Designing an antibody Fv against a bacterial winged helix protein

A histidine, able both to stack against rings and to form hydrogen bonds, projects from a helix of the target, a bacterial winged helix DNA-binding domain-containing protein. The starting antibody Fv covers this helix and its neighbours, mainly with its heavy chain. All structures and binding outcomes here are computed, not measured.

Target sequence: MVKTRPAFNPIVHPAHRLQICSFLAGVKEGEFRPLREELGVSDSVLSKQLRILEEAGYVALRKAPVAGKGRVRTWITLTRPGKRALESHIAALHRMTRGALPVA

Starting design: VH: EVQLVQSGAEVKKPGESLKISCKGSGYSFTIFVIGWVRQMPGKGLEWMGYIFPISDETRYSEKFKVQVTISADKSISTAYLQWSSLKASDTAMYYCARFLPYDPSRGPNFVWGQGTLVTVSS VL: DIVMTQTPLSLSVTPGQPASISCRSSQSLLRSNGNNGLHWYLQKPGQSPQLLIYEASNRASGVPDRFSGSGSGTDFTLKISRVEAEDVGVYYCMQILQSLLTFGQGTKVEIK

Here is the predicted structure of the unmutated complex.
């Protein structure tokens, strides 16, 4: 079994981006509105954070236009590189907290 | 869809060993804590302990720390609860549950398995 | 271990009437960020527990607004403004403050 190598990731570390990656790691595919509601942010804030993650190659966005004009559903997935970046980052955080869970 | 699927019901005799499983699907297994909860017949929920698969660290509540072993196999996204020698008092429903331990602003959503009924009788 | 104490342990309610469940912890569940590590679950007959309220007062997705949670520190309350037949089951408070979790004893809610 290959162990996850700890590696702090400054793209994943900021609070909103860590929340986004963690949310996506918990599902097969996330939808924009539920994710925004989970974070408690505006559309523009979430869109900006998703663009940063997409430019890093960590998420992929898929849009499905709706026939009723003005409505577009955006689906987000964590890419394989995004999964690896998140896992290595979490391993680094775990080492920094000396094995204690960082949240409870 | 995110699921935790547990192994089937077990009927055992005192002194036998047992290992029950909890397989996660539809999510990144290693970054979520997998915990085990006991519910004795007609009784409430009791937290037994957990494993954090990314580090293989386990933590047990004091009541259970010598009674069971919690483990995981990351390659198949599966957590286990194991007894080396069952007792009649181990008769209970056992749930696995996952949560995300490091998201303090939203609290992780627990996803629960369907439960595994373990019956230990002579 | 943090001890969670629920009252009452059993509650028989006429449909449409309110219900109130109390949960007391042996130590404060208030985090430095102002949130409480206290969640409420409903276990319907024959089902796994389902989340109703997280961080003392936030309704989980899909939970009807007749459910509300309040309290902070050591004292918490779950209220059902009008009990319906589908609300039957056992309600648990659960603390998740650090590495180990504990549940309240449960409150069985029945319809008269």
């Amino acid at each position: 079994m290959v162990k996850t190598r700890p590696a702090f990731n400054p793209i994943v570390h900021p609070a909103h981006r860590l929340q986004i990656c963690s949310f996506l790691a918990g599902v097969k595919e996330g939808e924009f509105r539920p994710l925004r509601e989970e974070l408690g942010v505006s559309d523009s804030v979430l869109s900006k954070q998703l663009r940063i993650l997409e430019e890093a190659g960590y998420v992929a966005l898929r849009k499905a236009p709706v026939a009723g004009k003005g409505r577009v559903r955006t689906w987000i997935t964590l890419t394989r590189p995004g999964k690896r970046a998140l896992e290595s980052h979490i391993a680094a955080l775990h080492r920094m907290t000396r094995g204690a869970l960082p949240v409870a | 869809e995110v699921q935790l699927v547990q192994s089937g019901a077990e009927v055992k005799k005192p002194g036998e060993s047992l290992k029950i499983s909890c397989k996660g699907s539809g999510y990144s297994f290693t970054i979520f804590v997998i915990g085990w909860v006991r519910q004795m017949p007609g009784k409430g929920l009791e937290w037994m302990g957990y494993i954090f698969p990314i580090s293989d660290e386990t933590r047990y509540s004091e009541k259970f720390k010598v009674q069971v072993t919690i483990s995981a196999d990351k390659s198949i996204s599966t957590a286990y609860l194991q007894w080396s020698s069952l007792k009649a008092s181990d008769t209970a429903m056992y749930y696995c549950a996952r949560f995300l331990p490091y998201d303090p602003s939203r609290g992780p959503n627990f996803v629960w398995g369907q439960g595994t009924l373990v019956t230990v009788s002579s | 271990d943090i001890v969670m104490t629920q009252t009452p342990l059993s509650l028989s309610v006429t449909p449409g009437q309110p219900a109130s469940i109390s949960c007391r912890s042996s130590q404060s569940l208030l985090r430095s960020n102002g949130n409480n590590g206290l969640h409420w679950y409903l276990q319907k007959p024959g089902q796994s527990p389902q989340l109703l309220i997280y961080e003392a007062s936030n309704r989980a997705s899909g939970v009807p607004d007749r459910f509300s949670g309040s309290g902070s520190g050591t004292d918490f309350t779950l209220k059902i403004s009008r009990v319906e037949a589908e609300d039957v089951g056992v309600y648990y408070c659960m603390q998740i403050l650090q590495s180990l979790l504990t549940f309240g004893q449960g409150t069985k809610v029945e319809i008269k």

Binder residues are marked heavy or light, and unmarked residues belong to the target. Numbering runs sequentially along each chain, not by an antibody scheme. Each variant is made from, and compared with, the best design so far, called the reference.

1. Heavy Ser28 touches Ala25 and shares a backbone hydrogen bond with it, while heavy Asn109 only grazes Glu38. Is a variant with heavy Ser28→Leu and heavy Asn109→Arg predicted to bind worse? Result: No, far better, and it becomes the reference. Leucine keeps the backbone bond and also reaches Lys83 and Glu87, while arginine forms a salt bridge with Glu38. Both the added nonpolar surface and the charge pairing plausibly help, though their shares cannot be separated.

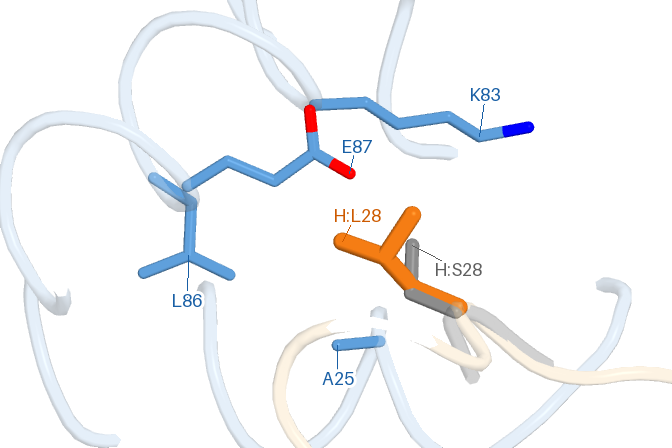
Heavy Ser28→Leu, with the old side chain gray, the new one orange, and target Ala25, Lys83, Leu86 and Glu87 blue. Only one of the repeated predictions is pictured each time, with dashes for its possible hydrogen bonds; the discussion ignores those that don't recur across predictions.

2. Heavy Val33 rests against Leu101, and heavy Ile54 against Thr4 and Glu87. What is the expected effect of heavy Val33→Ile with heavy Ile54→Thr? Result: Binding is expected to diminish, so the reference stands. The new isoleucine still meets Leu101, but threonine trades Thr4 and Glu87 for Ala91. A smaller, more polar side chain may cover this patch less well.

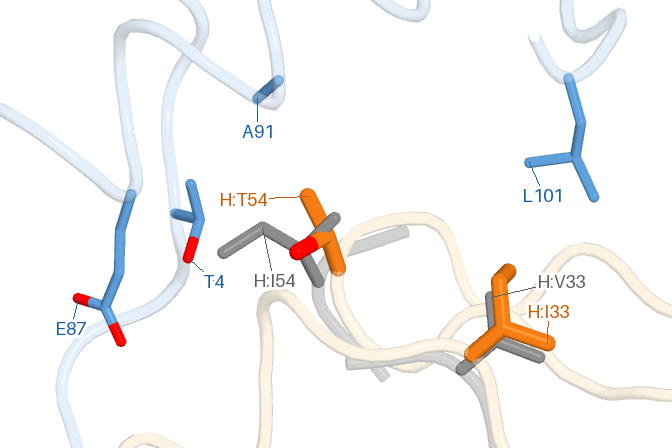
Heavy Ile54→Thr and heavy Val33→Ile with target Thr4, Glu87, Ala91 and Leu101.

3. Heavy Glu57 hydrogen-bonds to His94 and touches Gly99. Heavy Tyr102 lies among Ile90, Leu93, His94 and Pro102, hydrogen-bonding to His94 and Thr97. Do heavy Glu57→Tyr and heavy Tyr102→Asp make a better predicted binder than the reference? Result: No, a far poorer one. The variant cannot be placed reliably on the target. Putting a short, charged group where a ring meets largely nonpolar neighbours is a likely cause.

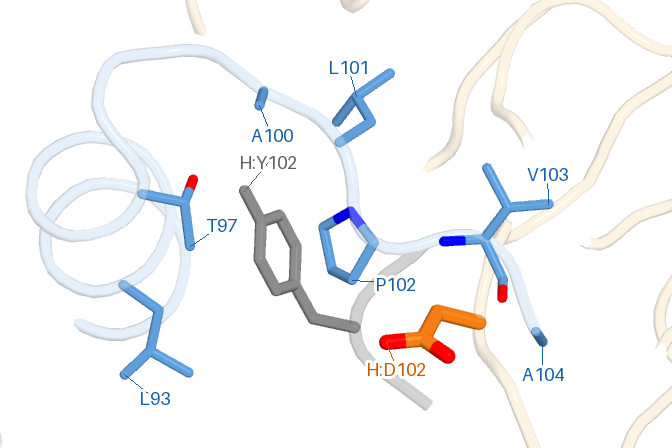
Heavy Tyr102→Asp, laid onto the reference pose, with target Leu93, Thr97, Leu101 and Pro102.

4. Heavy Leu28 spans Ala25, Lys83 and Glu87, and light Ser99 touches Leu101. Are heavy Leu28→Thr and light Ser99→Glu likely to strengthen binding? Result: No, they are predicted to weaken it greatly. Threonine keeps the backbone bond to Ala25 but loses Lys83, while glutamate lies against Ala100 and Leu101. Threonine may be too short for its site, and a charge beside nonpolar residues could add to the cost.

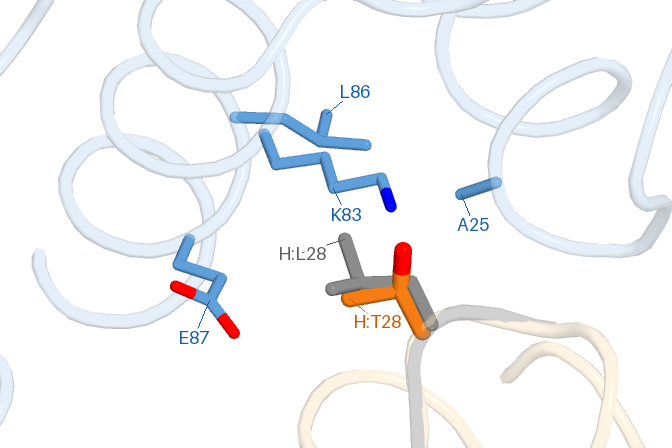
Heavy Leu28→Thr with target Ala25, Lys83, Leu86 and Glu87.

5. Heavy Ile31 nestles among Ala25, Leu86, Glu87 and Ile90, whereas heavy Asp56 has no lasting target contact. If we introduce heavy Ile31→Trp and heavy Asp56→Phe, should we expect improvement? Result: No, expect a decline. Tryptophan reaches Leu18 and hydrogen-bonds to Ser22 but leaves Glu87, and phenylalanine finds Met1. Meanwhile, the heavy CDR-H3 loop loses contacts with Gln19, Ser22 and Leu93, suggesting that the bulky tryptophan displaces its neighbours.

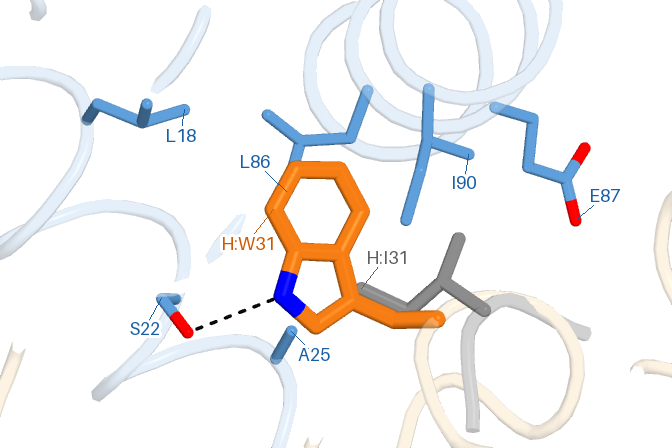
Heavy Ile31→Trp with target Leu18, Ser22, Ala25, Leu86, Glu87 and Ile90.

6. Heavy Tyr50 leans on Leu101, and heavy Glu57 meets His94 and Gly99. Can heavy Tyr50→Met with heavy Glu57→Tyr be regarded as beneficial? Result: No, the pair is predicted to be inconsequential and is not kept. Methionine retains Leu101, and the new tyrosine lies against His94 and Gly99 without glutamate's hydrogen bond to the histidine. That bond seems dispensable, or ring contact makes up for it.

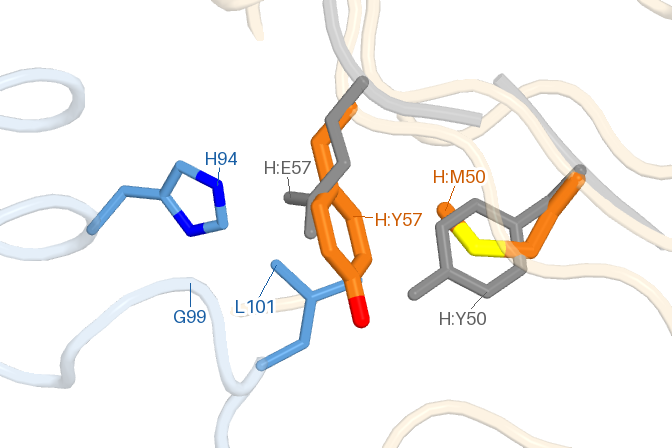
Heavy Glu57→Tyr and heavy Tyr50→Met with target His94, Gly99 and Leu101.

7. Heavy Phe52 sits against His94, and light Arg31 hydrogen-bonds to the backbone of Ala104. Is a variant with heavy Phe52→Glu and light Arg31→Tyr expected to bind worse? Result: Yes, far worse. No dependable structure of the complex emerges. Glutamate may be a poor substitute for a flat ring beside the histidine, although removing the light-chain arginine could also matter.

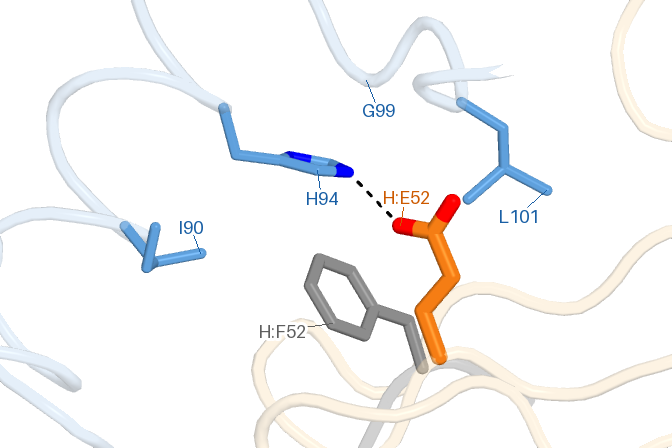
Heavy Phe52→Glu with target Ile90, His94, Gly99 and Leu101.

8. Heavy Tyr50 contacts Leu101, while heavy Arg98 just brushes Gly26. What effect should heavy Tyr50→Met with heavy Arg98→Met have? Result: Binding is expected to diminish sharply. The binder's position becomes uncertain. Since variant 6 tolerates the same heavy Tyr50 mutation, suspicion falls on losing the arginine. Its slight contact does not explain the drop, but it may support the shape of heavy CDR-H3 from the loop's base.

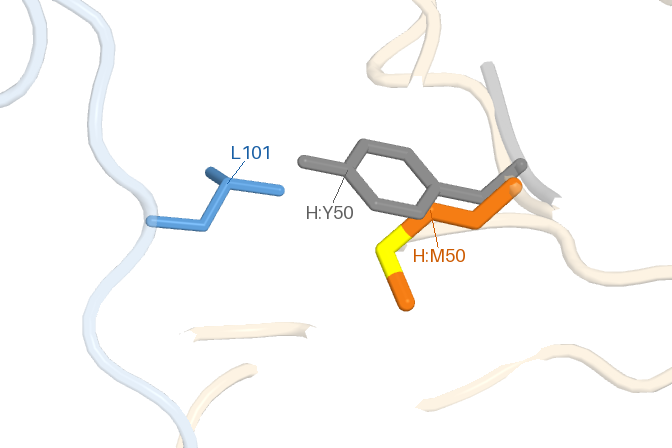
Heavy Tyr50→Met, laid onto the reference pose, with target Leu101.

9. Heavy Gly26 shares a backbone hydrogen bond with Lys28, and heavy Tyr50 touches Leu101. Does the version with heavy Gly26→Ala and heavy Tyr50→Asn outperform the reference? Result: No, they are predicted to be on par, and the reference stays. Alanine only skims Ala25 and Gly26, and asparagine makes no stable contact. Heavy Tyr27 gains a backbone bond to Ala25, perhaps offsetting the one lost. The heavy Tyr50 ring appears to contribute little.

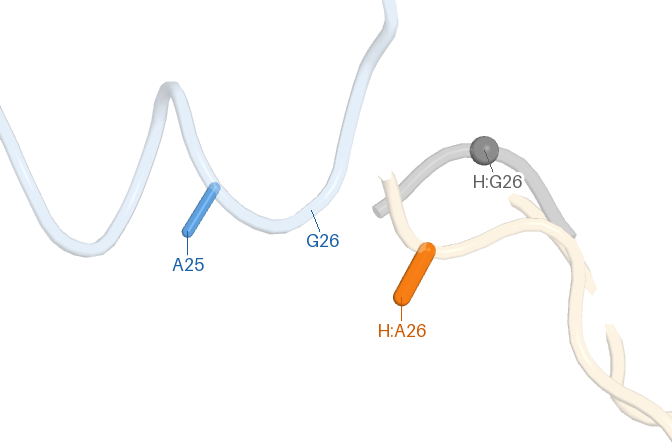
Heavy Gly26→Ala, with the old binder laid onto the new pose, beside target Ala25 and Gly26.

10. Neither heavy Asp56 nor light Leu101 touches the target consistently. Are heavy Asp56→Tyr and light Leu101→Trp likely to strengthen binding? Result: No, the prediction is neutral, and neither is kept. Tyrosine reaches Met1 and Val2, heavy Ile54 gains a backbone bond to Thr4, and tryptophan finds no regular partner. Chain ends are often mobile, so contacts there may be worth little.

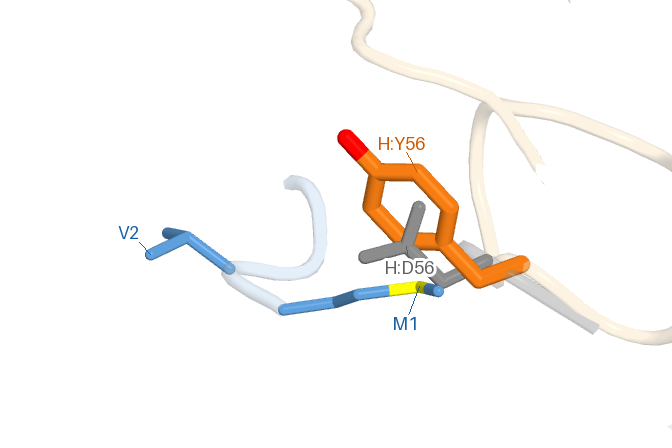
Heavy Asp56→Tyr with target Met1 and Val2.

11. Heavy Phe32 covers Ala25 and Gly26, and heavy Phe52 adjoins His94. If we introduce heavy Phe32→Tyr and heavy Phe52→Asn, should the binder improve? Result: No, expect a steep decline. The modelled complex is too uncertain to read contacts from. Losing the ring beside His94 would fit variant 7, though tyrosine's added hydroxyl might also be hard to accommodate.

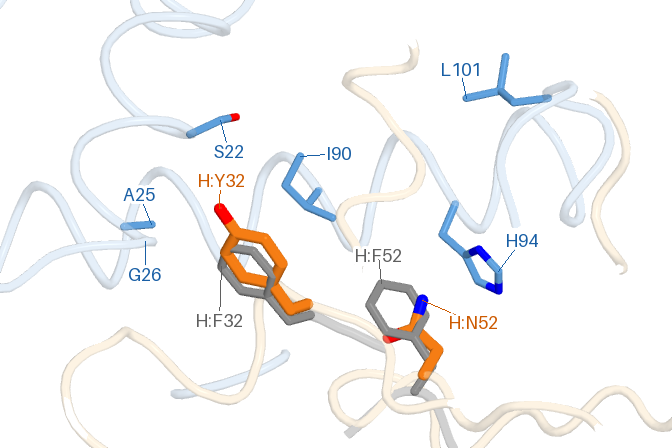
Heavy Phe32→Tyr and heavy Phe52→Asn with target Ala25, Gly26, Ile90 and His94.

12. Heavy Leu28 lies across Ala25, Lys83 and Glu87, and light Ile96 touches Val103. Can heavy Leu28→Thr with light Ile96→Phe be considered beneficial? Result: No, it is predicted to be strongly detrimental. Threonine adds a hydrogen bond to the Ala25 backbone and keeps Lys83, but loses Glu87. Phenylalanine retains Val103, and heavy Arg106 gains a salt bridge with Glu38. The new polar bonds apparently cannot replace leucine's coverage.

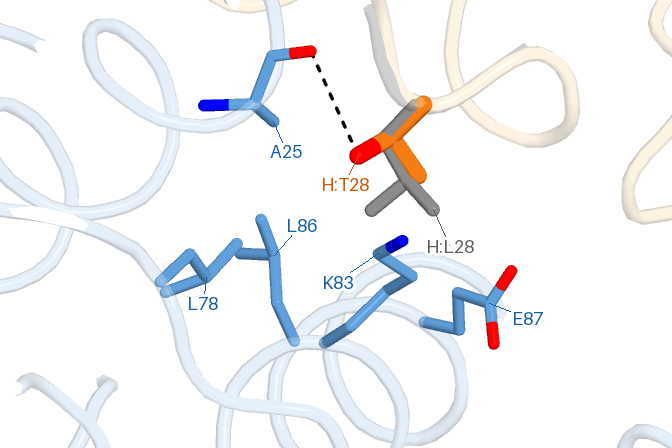
Heavy Leu28→Thr with target Ala25, Leu78, Lys83, Leu86 and Glu87.

13. Heavy Phe52 contacts His94, and heavy Pro101 contacts Leu101. Is a variant with heavy Phe52→Asn and heavy Pro101→Lys predicted to bind worse? Result: Yes, much worse. Both new side chains scarcely reach His94. Heavy Ile31 also loses Ile90, and heavy Tyr102 loses Leu93 and Pro102. Together with variants 7 and 11, this suggests that the phenylalanine helps seat the surrounding loops against the helix.

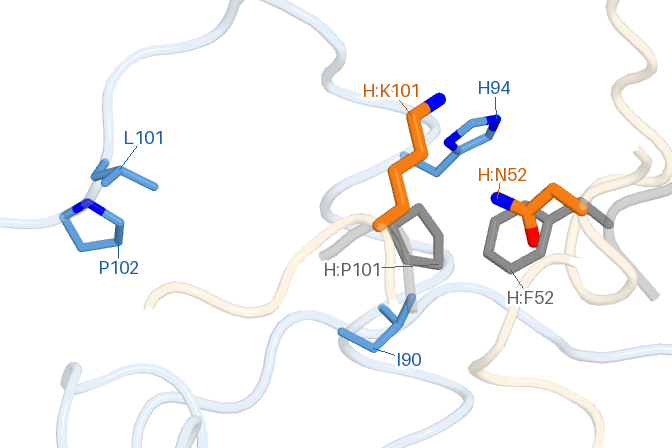
Heavy Pro101→Lys and heavy Phe52→Asn with target Ile90, His94, Leu101 and Pro102.

14. Heavy Phe52 rests on His94, and heavy Arg98 lightly touches Gly26. What is the expected effect of heavy Phe52→Val with heavy Arg98→Leu? Result: Binding is expected to diminish greatly. No trustworthy binding arrangement is found. A small nonpolar group may not replace the ring, but variant 8 also casts doubt on removing this arginine, so either mutation could be responsible.

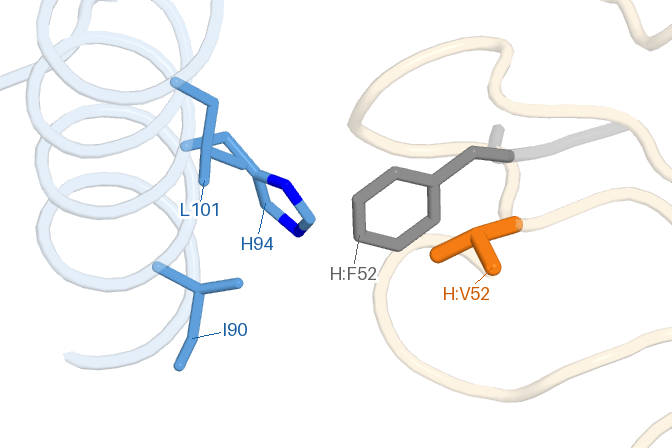
Heavy Phe52→Val with target Ile90, His94 and Leu101.

15. Heavy Ser55 hardly reaches His94, and heavy Pro101 lies against Leu101. Do heavy Ser55→Glu and heavy Pro101→Lys give a better predicted binder than the reference? Result: Yes, and it becomes the new reference. Glutamate lies along Ala91 and His94 and forms a salt bridge with Arg95, while lysine touches Gly99. Heavy Glu57 loses its hydrogen bond to His94. The new charge pair is a plausible source of the gain, although neither mutation is tested alone. Lysine's acceptance here also points to heavy Phe52→Asn as the trouble in variant 13.

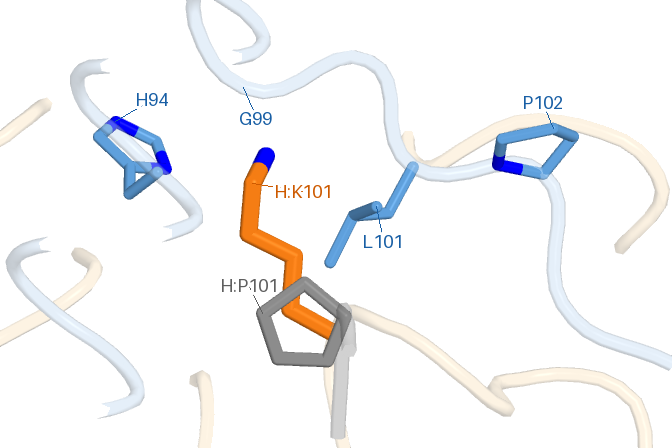
Heavy Pro101→Lys with target His94, Gly99, Leu101 and Pro102.

16. Heavy Leu28 meets Ala25, Lys83 and Glu87, and heavy Ile31 meets Ala25, Leu86, Glu87 and Ile90. Are heavy Leu28→Thr and heavy Ile31→Val likely to strengthen binding? Result: No, they are predicted to weaken it severely. Threonine holds only Ala25, and valine only Glu87. Shortening both side chains probably leaves this patch underfilled.

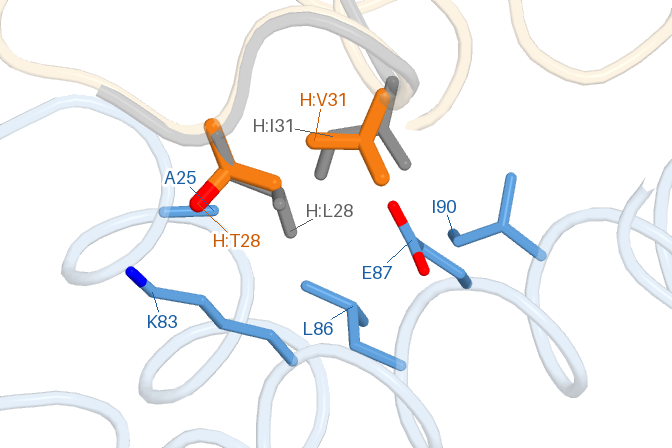
Heavy Leu28→Thr and heavy Ile31→Val with target Ala25, Lys83, Leu86, Glu87 and Ile90.

17. Heavy Leu28 touches Ala25, Lys83 and Glu87, while heavy Asp103 has no persistent partner. If we introduce heavy Leu28→Phe and heavy Asp103→Trp, should we expect improvement? Result: No, expect a large decline. Phenylalanine keeps leucine's partners, tryptophan reaches Ser22, and heavy Glu55 loses Ala91. These contacts do not explain so large a loss. The rigid phenyl ring may fit less well than leucine, or tryptophan may disturb heavy CDR-H3.

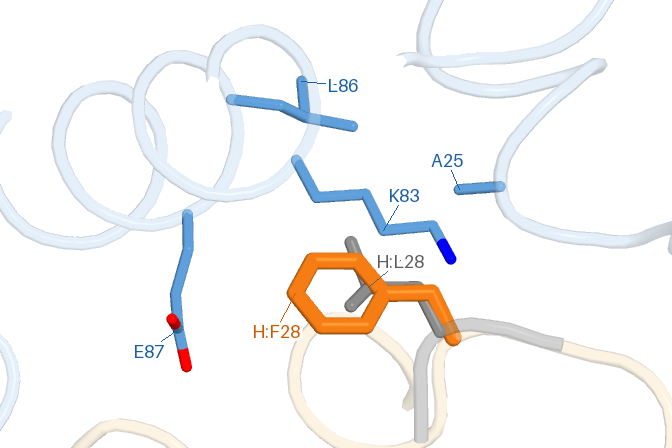
Heavy Leu28→Phe with target Ala25, Lys83, Leu86 and Glu87.

The best design overall is variant 15, which carries heavy Ser28→Leu, heavy Ser55→Glu, heavy Pro101→Lys and heavy Asn109→Arg. It is predicted to bind far better than the starting design, and its interface is modelled with confidence.

Final design: VH: EVQLVQSGAEVKKPGESLKISCKGSGYLFTIFVIGWVRQMPGKGLEWMGYIFPIEDETRYSEKFKVQVTISADKSISTAYLQWSSLKASDTAMYYCARFLKYDPSRGPRFVWGQGTLVTVSS VL: DIVMTQTPLSLSVTPGQPASISCRSSQSLLRSNGNNGLHWYLQKPGQSPQLLIYEASNRASGVPDRFSGSGSGTDFTLKISRVEAEDVGVYYCMQILQSLLTFGQGTKVEIK

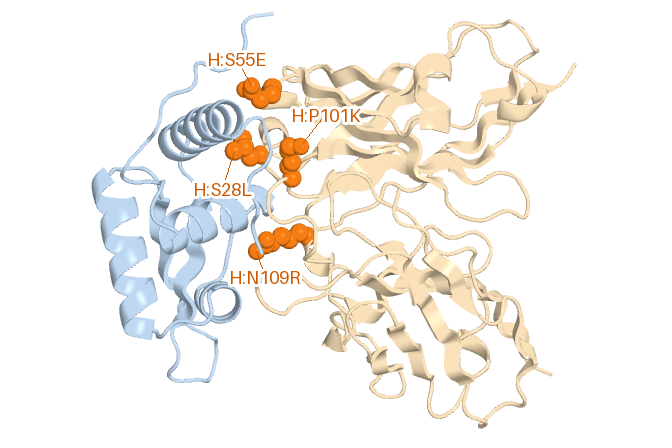
The final complex, with the target pale blue, the binder pale orange, and side chains that differ from the start as orange spheres.

For this target, the predictions favor an interface carried by the heavy chain. Medium-sized aliphatic side chains, heavy Leu28 and heavy Ile31, suit the patch formed by Ala25, Lys83, Leu86, Glu87 and Ile90, with heavy Phe32 covering Gly26 nearby. Aromatic rings, heavy Phe52 and heavy Tyr102, suit His94. Opposite charges pair heavy Glu55 with Arg95 and heavy Arg109 with Glu38, although each arrives alongside another mutation. Heavy Arg98, which hydrogen-bonds to the Gly26 backbone in the final design, also appears worth keeping.

With the caution that every mutation is tested in a pair, the predictions disfavor replacing heavy Leu28 or heavy Ile31 with shorter or aromatic residues, and giving up either ring beside His94. They are more tolerant at heavy positions 50 and 57, and show no benefit from reaching for the target's N-terminus. Overall, they favor fitting shape and matched charge over simply touching more of the target.